# A nanobody against a Colwellia DUF2384 domain: reading the interface swap by swap

The target is a DUF2384 domain-containing protein from Colwellia, a genus of marine bacteria, and the chain used here may be only one domain of it. The binder is a nanobody of 125 residues. Both chains are numbered sequentially as shown.

Target sequence: MEKKDISSNYHKLEKCCGEFFDEKEKIYFFPLIASWAGSDRQAVSWFQNEKIPALGGKTGLEICRNNQMNDFLHYIRQIEYGGFS

Starting nanobody: DVQLVESGGGLVQPGGSLRLSCAASGRTFLVKTMGWFRQAPGKAREFVVAINLLRFTSDAVSLEGRFTISRDNAKNTVYLQINSLRPEDTAVYYCASTATLDVTTLNSESGADYWGQGTLVTVSS

This is the structural model for those sequences.
Amino acid sequence: MEKKDISSNYHKLEKCCGEFFDEKEKIYFFPLIASWAGSDRQAVSWFQNEKIPALGGKTGLEICRNNQMNDFLHYIRQIEYGGFS
Amino acid sequence: DVQLVESGGGLVQPGGSLRLSCAASGRTFLVKTMGWFRQAPGKAREFVVAINLLRFTSDAVSLEGRFTISRDNAKNTVYLQINSLRPEDTAVYYCASTATLDVTTLNSESGADYWGQGTLVTVSS
């Protein structure tokens, strides 16, 4: 990435959930989820509010607050590879 | 191959509601984002709404929230709830799908990989 870092390109995601992911994880996750959502704003709304049945009905935010970021990113990778949610 | 089958079209009165269904079958692994287009007589087919596996949605701004999409991933089926029906909603409604999770891919016809045959919705007084 040129001189700009991932947090400046995905400001709302950085504010919402940047504390839960290291830089390598953000480079993977932020562009991906923003693209799937159609916008940075919609990705944030999903992370905060959408309950994920495959992860016990918790939101992404709830999962990460329980220190389960690795489980969350594993789920995202399964969706990317076409696994059933 | 993927088959998309729409149902639920019919004749309704202005102010009424209608629920359309679209069931995907075949190679449903390729069905990441599903959505609806419509074509009124003599007009170009236009995007209505789309939803992906994560239930992110994209909708046409001009429809002002009267069209609500939902998705049952276990049944590979999407539903279109149309409320406060108006005569200008009269159209053939087509289901479409694409193999990408990007919810905005179906904002254009060119983003669709598969199409249904359409279901007619007629709104008349």

Every structure and ranking below was computed by a model, not measured at the bench, so whether any of these designs really binds is unknown.

The site is a largely greasy, helical patch on the target, with W36 at its center and I33, S35, A37, W46 and I79 around it. In the starting model, two binder loops cover it. From CDR2, the N52 side chain hydrogen-bonds to the backbone of W36, L54 lies against W36 and I79, and F56 sits among I33, W36, A37 and W46. From CDR3, L101 also covers W36 and I79, D102 hydrogen-bonds to S35, and V103 pairs backbone to backbone with W36 while touching A37. Each round altered the best design so far, called the current lead.

## Round 1: L to E at 54, L to M at 101, D to T at 102

The first round changed three contact residues of the starting design: L54 and L101, which share W36 and I79, and D102, the partner of S35. Together, the swaps appeared strongly detrimental to predicted binding, and the starting design remained the lead. The model gave no trustworthy placement, so there are no new contacts to compare. A likely contributor is the negative charge of E54, which is poorly suited to a greasy surface.

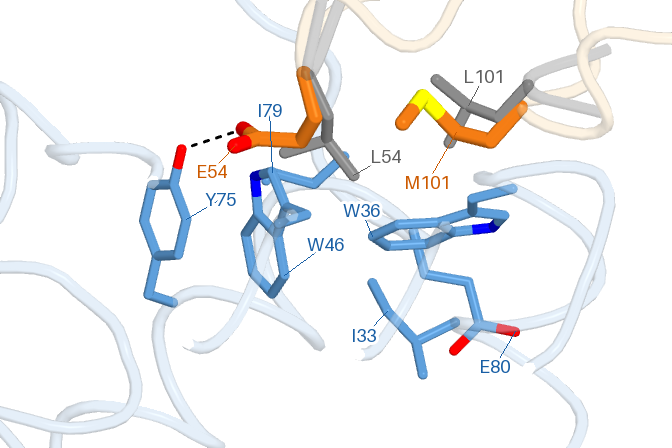
Close-up of L to E at position 54 and L to M at position 101, with the old side chains gray, the new ones orange and target residues including W36, W46 and I79 blue. Dashes in these pictures mark polar contacts in a single prediction; some don't hold up in repeat predictions, and the text doesn't count them.

## Round 2: F to L at 56, L to I at 101

Here the CDR2 ring of F56, nestled among I33, W36, A37 and W46, gave way to leucine, and L101 on W36 and I79 became isoleucine. The binder bearing both was predicted to stick to the target far worse than the current lead, which was kept. No reliable pose emerged. Both newcomers are still greasy, so polarity is not the problem; leucine's smaller size may leave the space around position 56 underfilled.

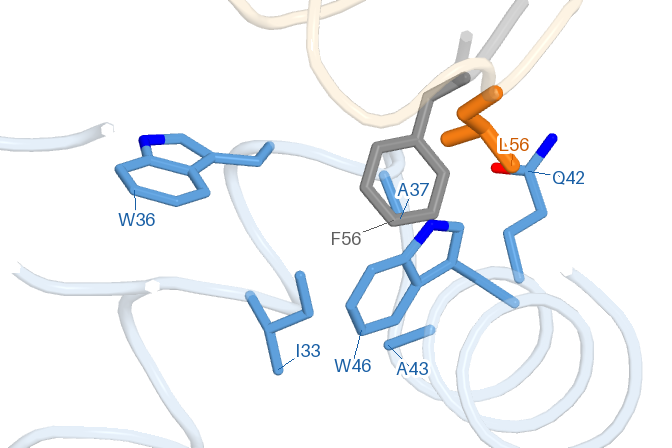
Close-up of F to L at position 56, with target residues including I33, W36, A37 and W46.

## Round 3: F to E at 29, A to S at 99, D to V at 102

F29 in CDR1 and A99 in CDR3 had no steady contact with the target. D102 did, through its hydrogen bond to S35. It seems that this trio, placed in the current lead, was favorable to predicted binding, and all three swaps were carried forward. E29 and S99 still touched nothing steadily, while V102 kept against S35 without the hydrogen bond. Removing a negative charge beside a mostly greasy patch may have helped, though the round cannot separate that from the other two swaps.

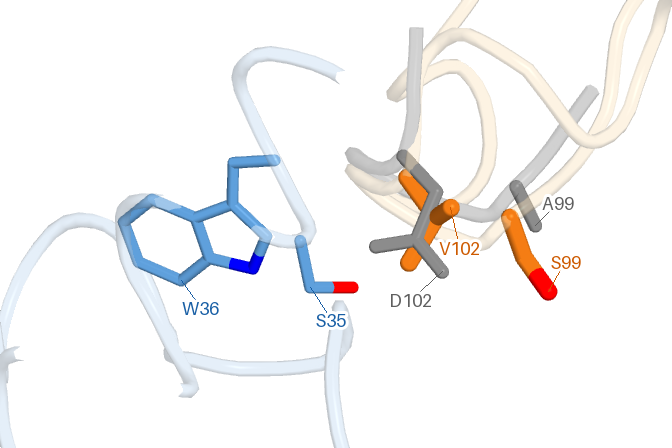
Close-up of D to V at position 102 and A to S at position 99, with target residues S35 and W36.

## Round 4: K to R at 32, N to H at 52, L to F at 101

K32 in CDR1 only grazed the target's G82, N52 held the backbone of W36, and L101 covered W36 and I79. As a result of these swaps, predicted affinity toward the target was lost, and the round 3 design stayed in the lead. R32 touched nothing steadily, H52 lay against W36 without the old hydrogen bond, and F101 met W36 and E80 but not I79. Elsewhere, the binder's L53 reached F84 and R55 formed a salt bridge with E50, while V102 let go of S35. The bulkier F101 may have disturbed the fit, but the new contacts make the loss hard to explain.

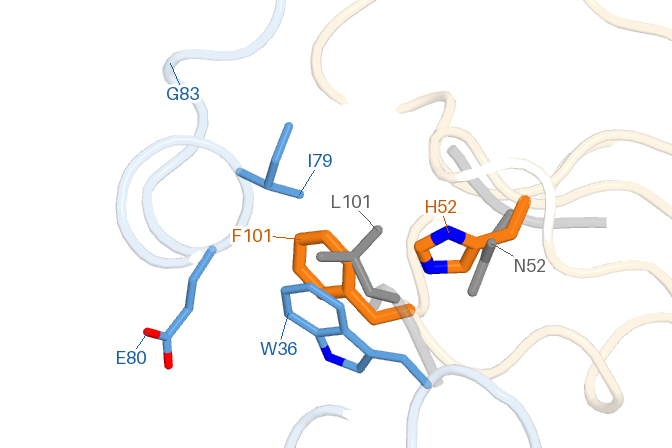
Close-up of L to F at position 101 and N to H at position 52, with target residues W36, I79, E80 and G83.

## Round 5: L to F at 101, T to I at 104

Phenylalanine returned at position 101, again replacing the leucine on W36 and I79, this time with isoleucine for T104, a CDR3 residue that just brushed G38 in a target loop. This variant binds the target much worse, probably, if the prediction holds, and it was set aside. The model found no dependable arrangement to inspect. Both new side chains are larger than the old ones, so crowding is a reasonable guess, with neither swap isolated.

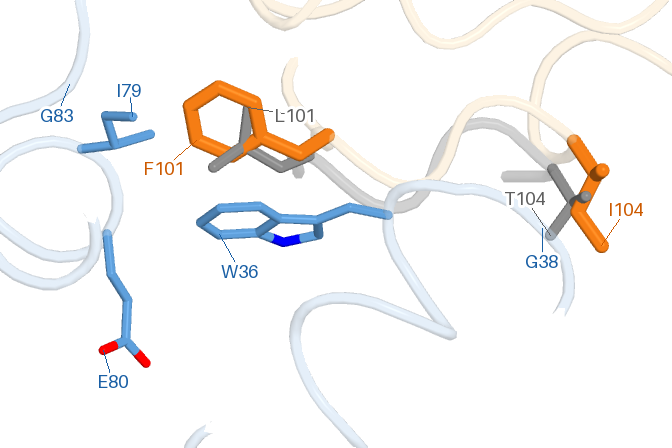
Close-up of L to F at position 101 and T to I at position 104, with target residues W36, G38, I79, E80 and G83.

## Round 6: L to Y at 54, F to T at 56, S to R at 99

In the current lead, L54 touched Y75 as well as W36 and I79. F56 kept its four neighbors, and S99 was free of the target. Swapping all three appeared severely detrimental to predicted binding, and the lead did not change. With no credible pose, the contacts say nothing further. Threonine is small and partly polar, a poor substitute for a large greasy ring, which may account for some of the damage.

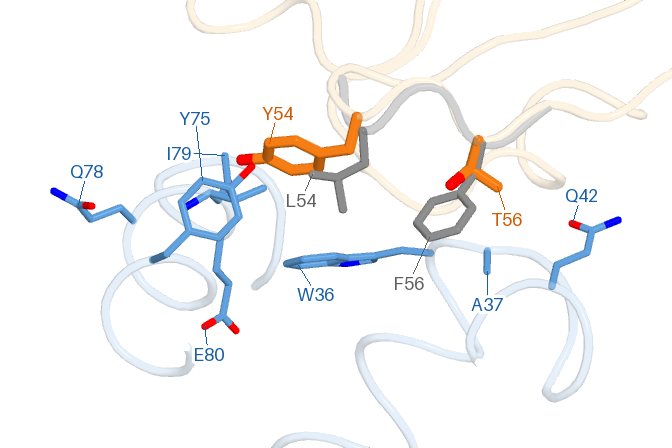
Close-up of L to Y at position 54 and F to T at position 56, laid onto the earlier design's pose, with target residues including W36, A37, Y75 and I79.

## Round 7: N to V at 52, L to T at 54

This round touched two CDR2 neighbors: N52, bonded to the backbone of W36, and L54, set against W36, Y75 and I79. The binder bearing both swaps was predicted to hold the target far worse than the current lead, which remained in place. Again there was no dependable pose. Valine's side chain cannot hydrogen-bond, and threonine offers less greasy surface than leucine; either change could have contributed.

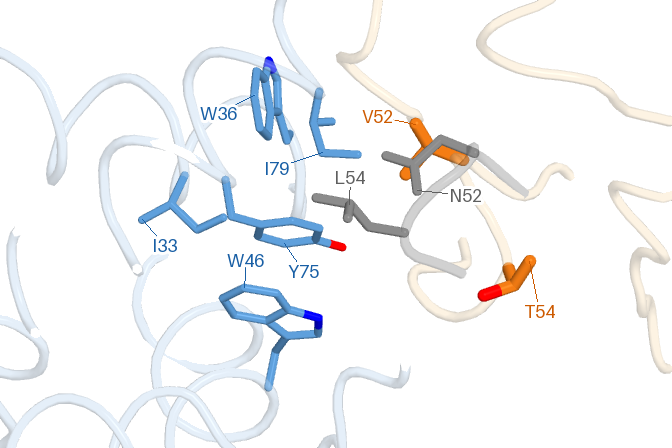
Close-up of L to T at position 54 and N to V at position 52, laid onto the earlier design's pose, with target residues I33, W36, W46, Y75 and I79.

## Round 8: N to L at 52, L to K at 54, L to M at 101

The same two CDR2 positions changed again, along with L101 on W36 and I79. It seems that these swaps, in the current lead, were very unfavorable to predicted binding, so none was kept. The model offered no firm placement. Lysine puts a positive charge where leucine had met W36, Y75 and I79, and burying charge against such a surface is usually costly.

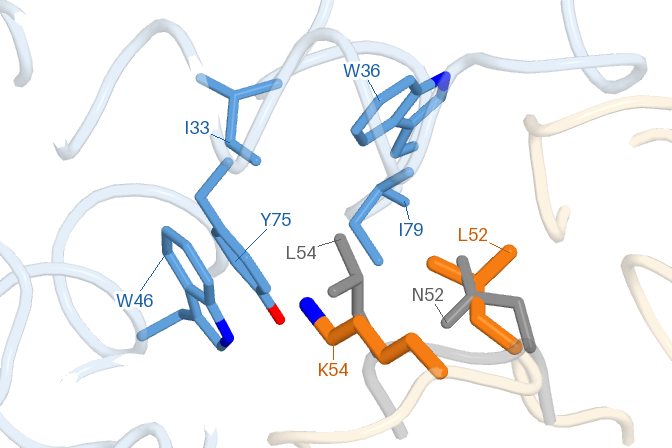
Close-up of L to K at position 54 and N to L at position 52, laid onto the earlier design's pose, with target residues I33, W36, W46, Y75 and I79.

## Round 9: F to M at 56, V to R at 102

F56 still sat among I33, W36, A37 and W46, and V102 rested on S35. As a result of changing both, predicted affinity toward the target was gained by a large margin, and M56 and R102 joined the lead. M56 kept all four of the ring's neighbors, while R102 only skimmed S35 and W36, and N52 lost its hydrogen bond to W36. Methionine is greasy and flexible, which may suit this pocket, but the pair was tested together.

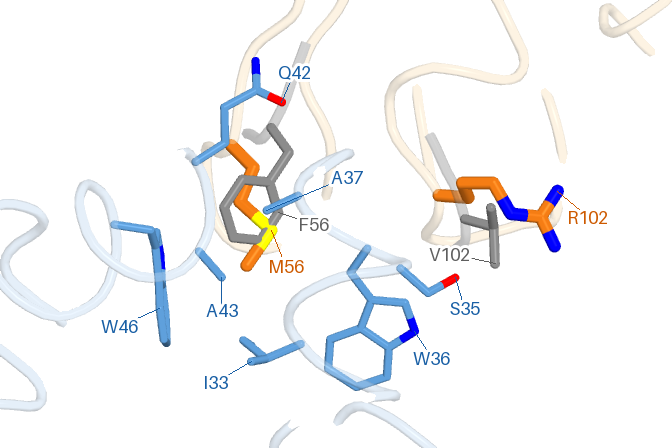
Close-up of F to M at position 56 and V to R at position 102, with target residues including I33, S35, W36, A37 and W46.

## Round 10: S to A at 58, L to N at 101, R to V at 102

S58 in CDR2 had no steady contact, L101 covered W36 and I79, and R102 skimmed S35 and W36. The resulting variant binds the target about equally, probably, by the model's estimate, and the round 9 design stayed in front. N101 kept W36 but lost I79, V102 settled back on S35, and N52 recovered its hydrogen bond to W36. These gains and losses may offset one another. The result also hints that R102 was not essential to the previous improvement.

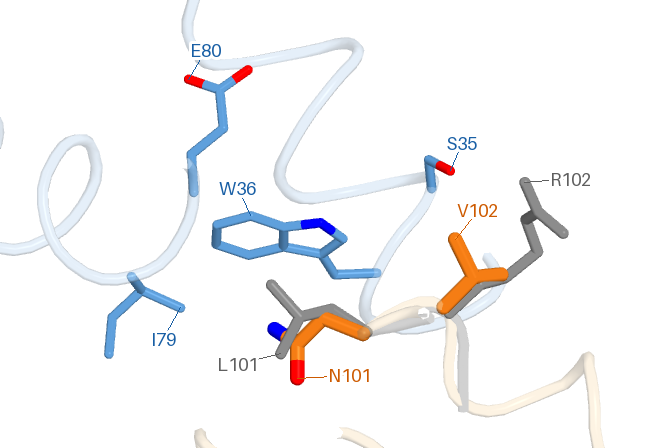
Close-up of L to N at position 101 and R to V at position 102, with target residues S35, W36, I79 and E80.

## Round 11: N to Y at 52, L to M at 101

In the current lead, N52 made only slight contact with W36, and L101 lay on W36 and I79. Together, these swaps appeared highly detrimental to predicted binding, and the lead was unchanged. No pose was reliable enough to read. Tyrosine is far bulkier than asparagine and may not fit there, though M101 changed alongside it.

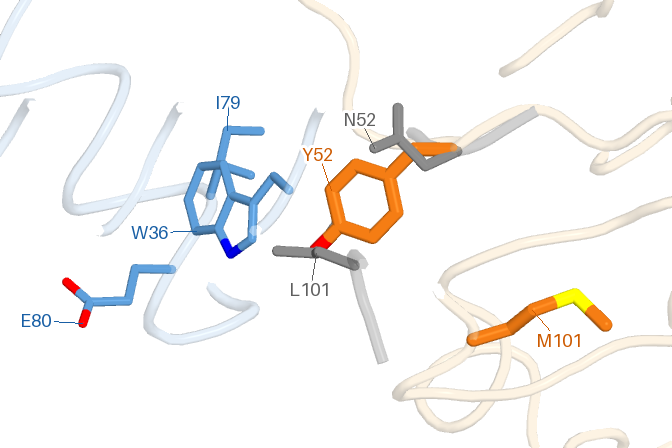
Close-up of N to Y at position 52 and L to M at position 101, laid onto the earlier design's pose, with target residues W36, I79 and E80.

## Round 12: R to K at 55, M to Y at 56, R to I at 102

R55 in CDR2 lay against E50 in a target loop, M56 filled the space among I33, W36, A37 and W46, and R102 skimmed S35 and W36. The binder bearing all three swaps was predicted to stick far worse than the current lead, which was retained. Its placement was too uncertain to interpret. K55 keeps the positive charge, so the polar hydroxyl that Y56 brings to a greasy pocket is the likelier suspect.

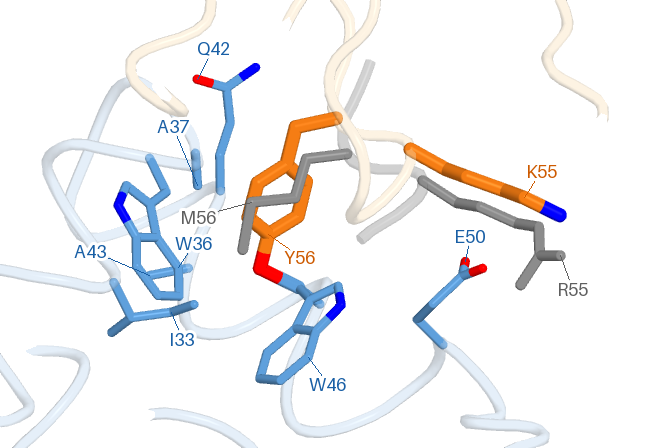
Close-up of M to Y at position 56 and R to K at position 55, with target residues including I33, W36, A37, W46 and E50.

## Round 13: L to Q at 54, L to I at 101

L54 now contacted W36, W46, Y75 and I79, and its backbone hydrogen-bonded to W46. L101 remained on W36 and I79. It seems that these swaps, in the current lead, were strongly unfavorable to predicted binding, and they were dropped. Q54 kept the backbone bond to W46 and gained a hydrogen bond to Y75, but lost W36; I101 lost I79. The polar side chain of Q54 probably suits this greasy surface less well, even with its extra bond.

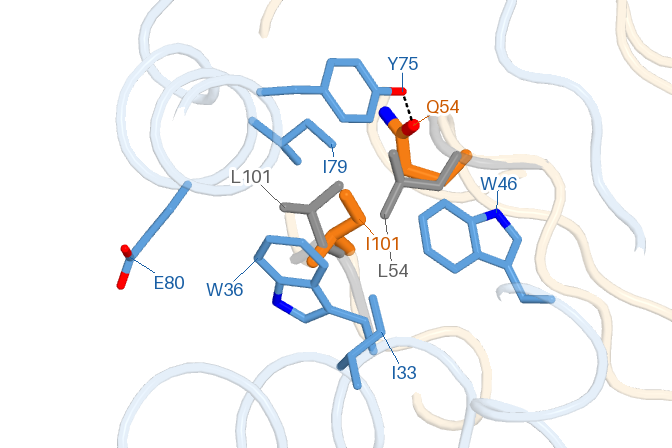
Close-up of L to Q at position 54 and L to I at position 101, with target residues including W36, W46, Y75 and I79.

## Round 14: V to T at 31, K to R at 32, L to N at 101

V31 and K32, both in CDR1, had no steady contact in the current lead; L101 covered W36 and I79. As a result of these swaps, predicted affinity was neither gained nor lost to any clear degree, and the lead stood. T31 stayed clear of the target, R32 just reached E80, and N101 again kept W36 without I79. N52 regained its bond to the W36 backbone, which may have offset that loss.

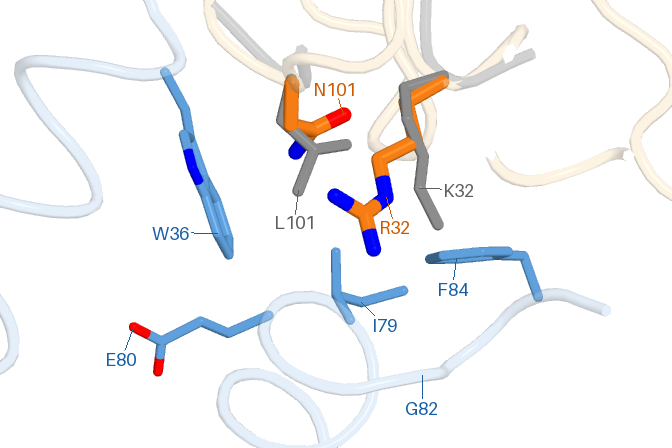
Close-up of L to N at position 101 and K to R at position 32, with target residues W36, I79, E80, G82 and F84.

## Round 15: R to K at 55, M to L at 56, V to E at 103

R55 faced E50, M56 held its four neighbors, and V103 in CDR3 paired with the W36 backbone and touched A37. This variant binds the target much worse, probably, according to the model, and the lead stayed as it was. No sound pose was available. E103 places a negative charge where a greasy side chain had met A37, a plausible cause, although L56 may share the blame.

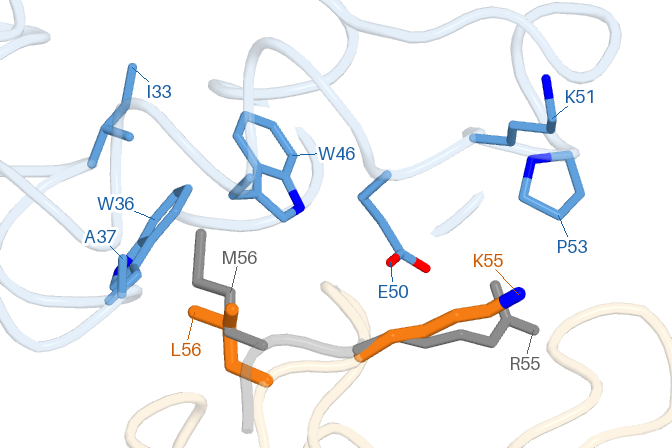
Close-up of M to L at position 56 and R to K at position 55, with target residues including I33, W36, A37, W46 and E50.

## Round 16: V to I at 103, T to D at 104

This round kept a greasy residue at 103, where V103 met W36 and A37, and put an acid at 104, where T104 just brushed G38. The pair appeared inconsequential for predicted binding, and neither swap was carried forward. I103 preserved the backbone pairing with W36 and the contact with A37, adding side-chain contact with W36, while D104 still only brushed G38. Isoleucine resembles valine closely, which fits the small effect.

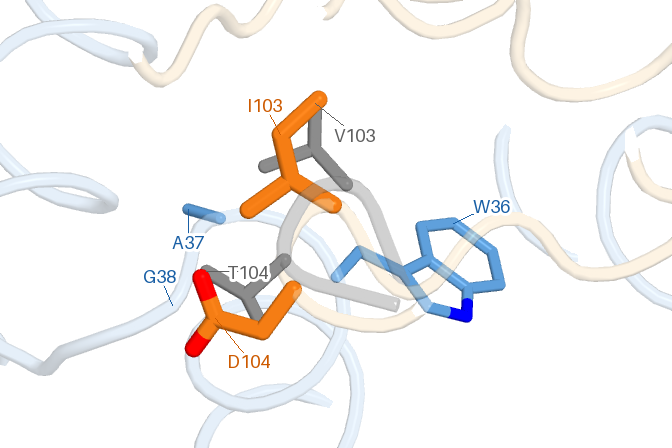
Close-up of V to I at position 103 and T to D at position 104, with target residues W36, A37 and G38.

## Round 17: N to T at 52, M to A at 56

N52 made slight contact with W36, while M56 occupied the pocket of I33, W36, A37 and W46. The binder bearing both swaps was predicted to stick to the target far worse than the current lead, which held its place. The model could not settle on a pose. Alanine is much smaller than methionine and probably leaves much of that greasy space empty.

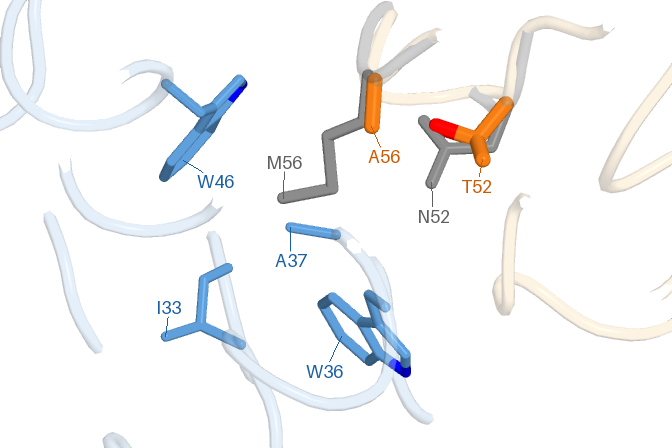
Close-up of M to A at position 56 and N to T at position 52, laid onto the earlier design's pose, with target residues I33, W36, A37 and W46.

## Round 18: L to F at 54, L to M at 101, V to A at 103

L54 touched W36, W46, Y75 and I79, L101 covered W36 and I79, and V103 paired with W36 and met A37. It seems that these swaps, in the current lead, were unfavorable to predicted binding, and they were not kept. F54 held all its old contacts and added I33 and I76, and M101 kept both of its own. A103 retained the backbone pairing but lost A37. That smaller side chain may have cost something, but the contacts do not clearly explain the result.

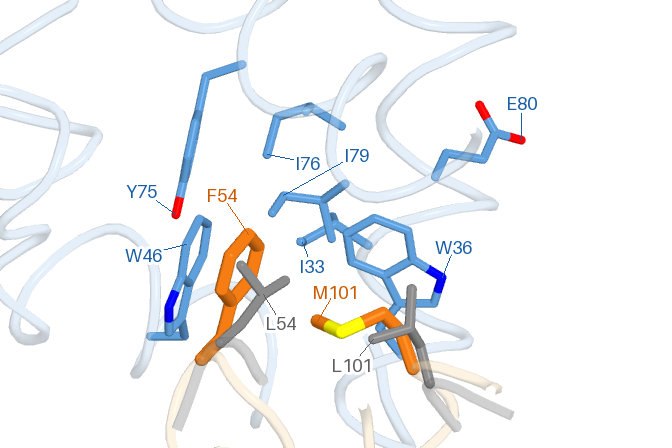
Close-up of L to F at position 54 and L to M at position 101, with target residues including I33, W36, W46, Y75, I76 and I79.

## The best design

The round 9 design finished as the overall best, predicted to be far better than the start. It differs by F to E at position 29, F to M at 56, A to S at 99 and D to R at 102.

Final nanobody: DVQLVESGGGLVQPGGSLRLSCAASGRTELVKTMGWFRQAPGKAREFVVAINLLRMTSDAVSLEGRFTISRDNAKNTVYLQINSLRPEDTAVYYCASTSTLRVTTLNSESGADYWGQGTLVTVSS

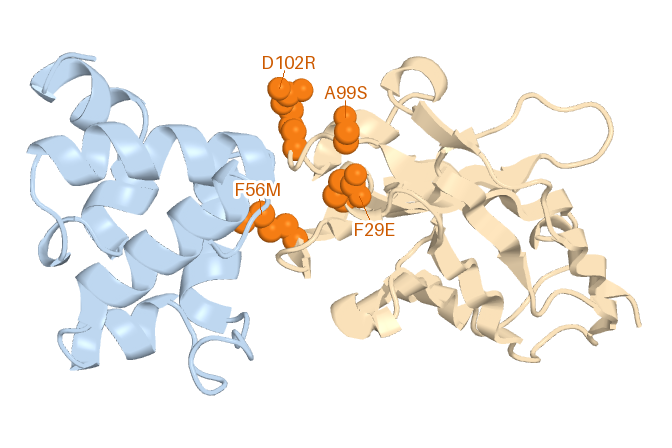
The whole final complex, with the target pale blue, the binder pale orange and the side chains that differ from the start shown as orange spheres.

## What this target wants from a binder

The predictions favor a greasy, well-fitted surface over W36 and its neighbors. Position 56 gives the clearest lesson: methionine was in the best design and phenylalanine served before it, while leucine, threonine, tyrosine and alanine appeared only in losing combinations. A long or large greasy side chain seems to suit this pocket; small or more polar ones are best avoided.

Position 54 favors leucine, against W36, W46, Y75 and I79. Charged, polar and aromatic replacements all lost, though always alongside other swaps. At 103, valine or isoleucine fits beside A37; glutamate and alanine are doubtful choices.

Position 101 is subtler. Leucine covers W36 and I79, yet asparagine was tolerated twice despite losing I79. Methionine, isoleucine and phenylalanine appeared only in losing combinations, so their own effects remain unclear. At 102, valine and arginine both look workable, and the starting aspartate seems dispensable.

Asparagine is the safest choice at 52, since every replacement came in a losing round, but its hydrogen bond to W36 came and went without a clear effect on rank. Arginine at 55 sits sensibly opposite the acidic E50; lysine was tried only alongside changes at 56, so its own effect is unknown.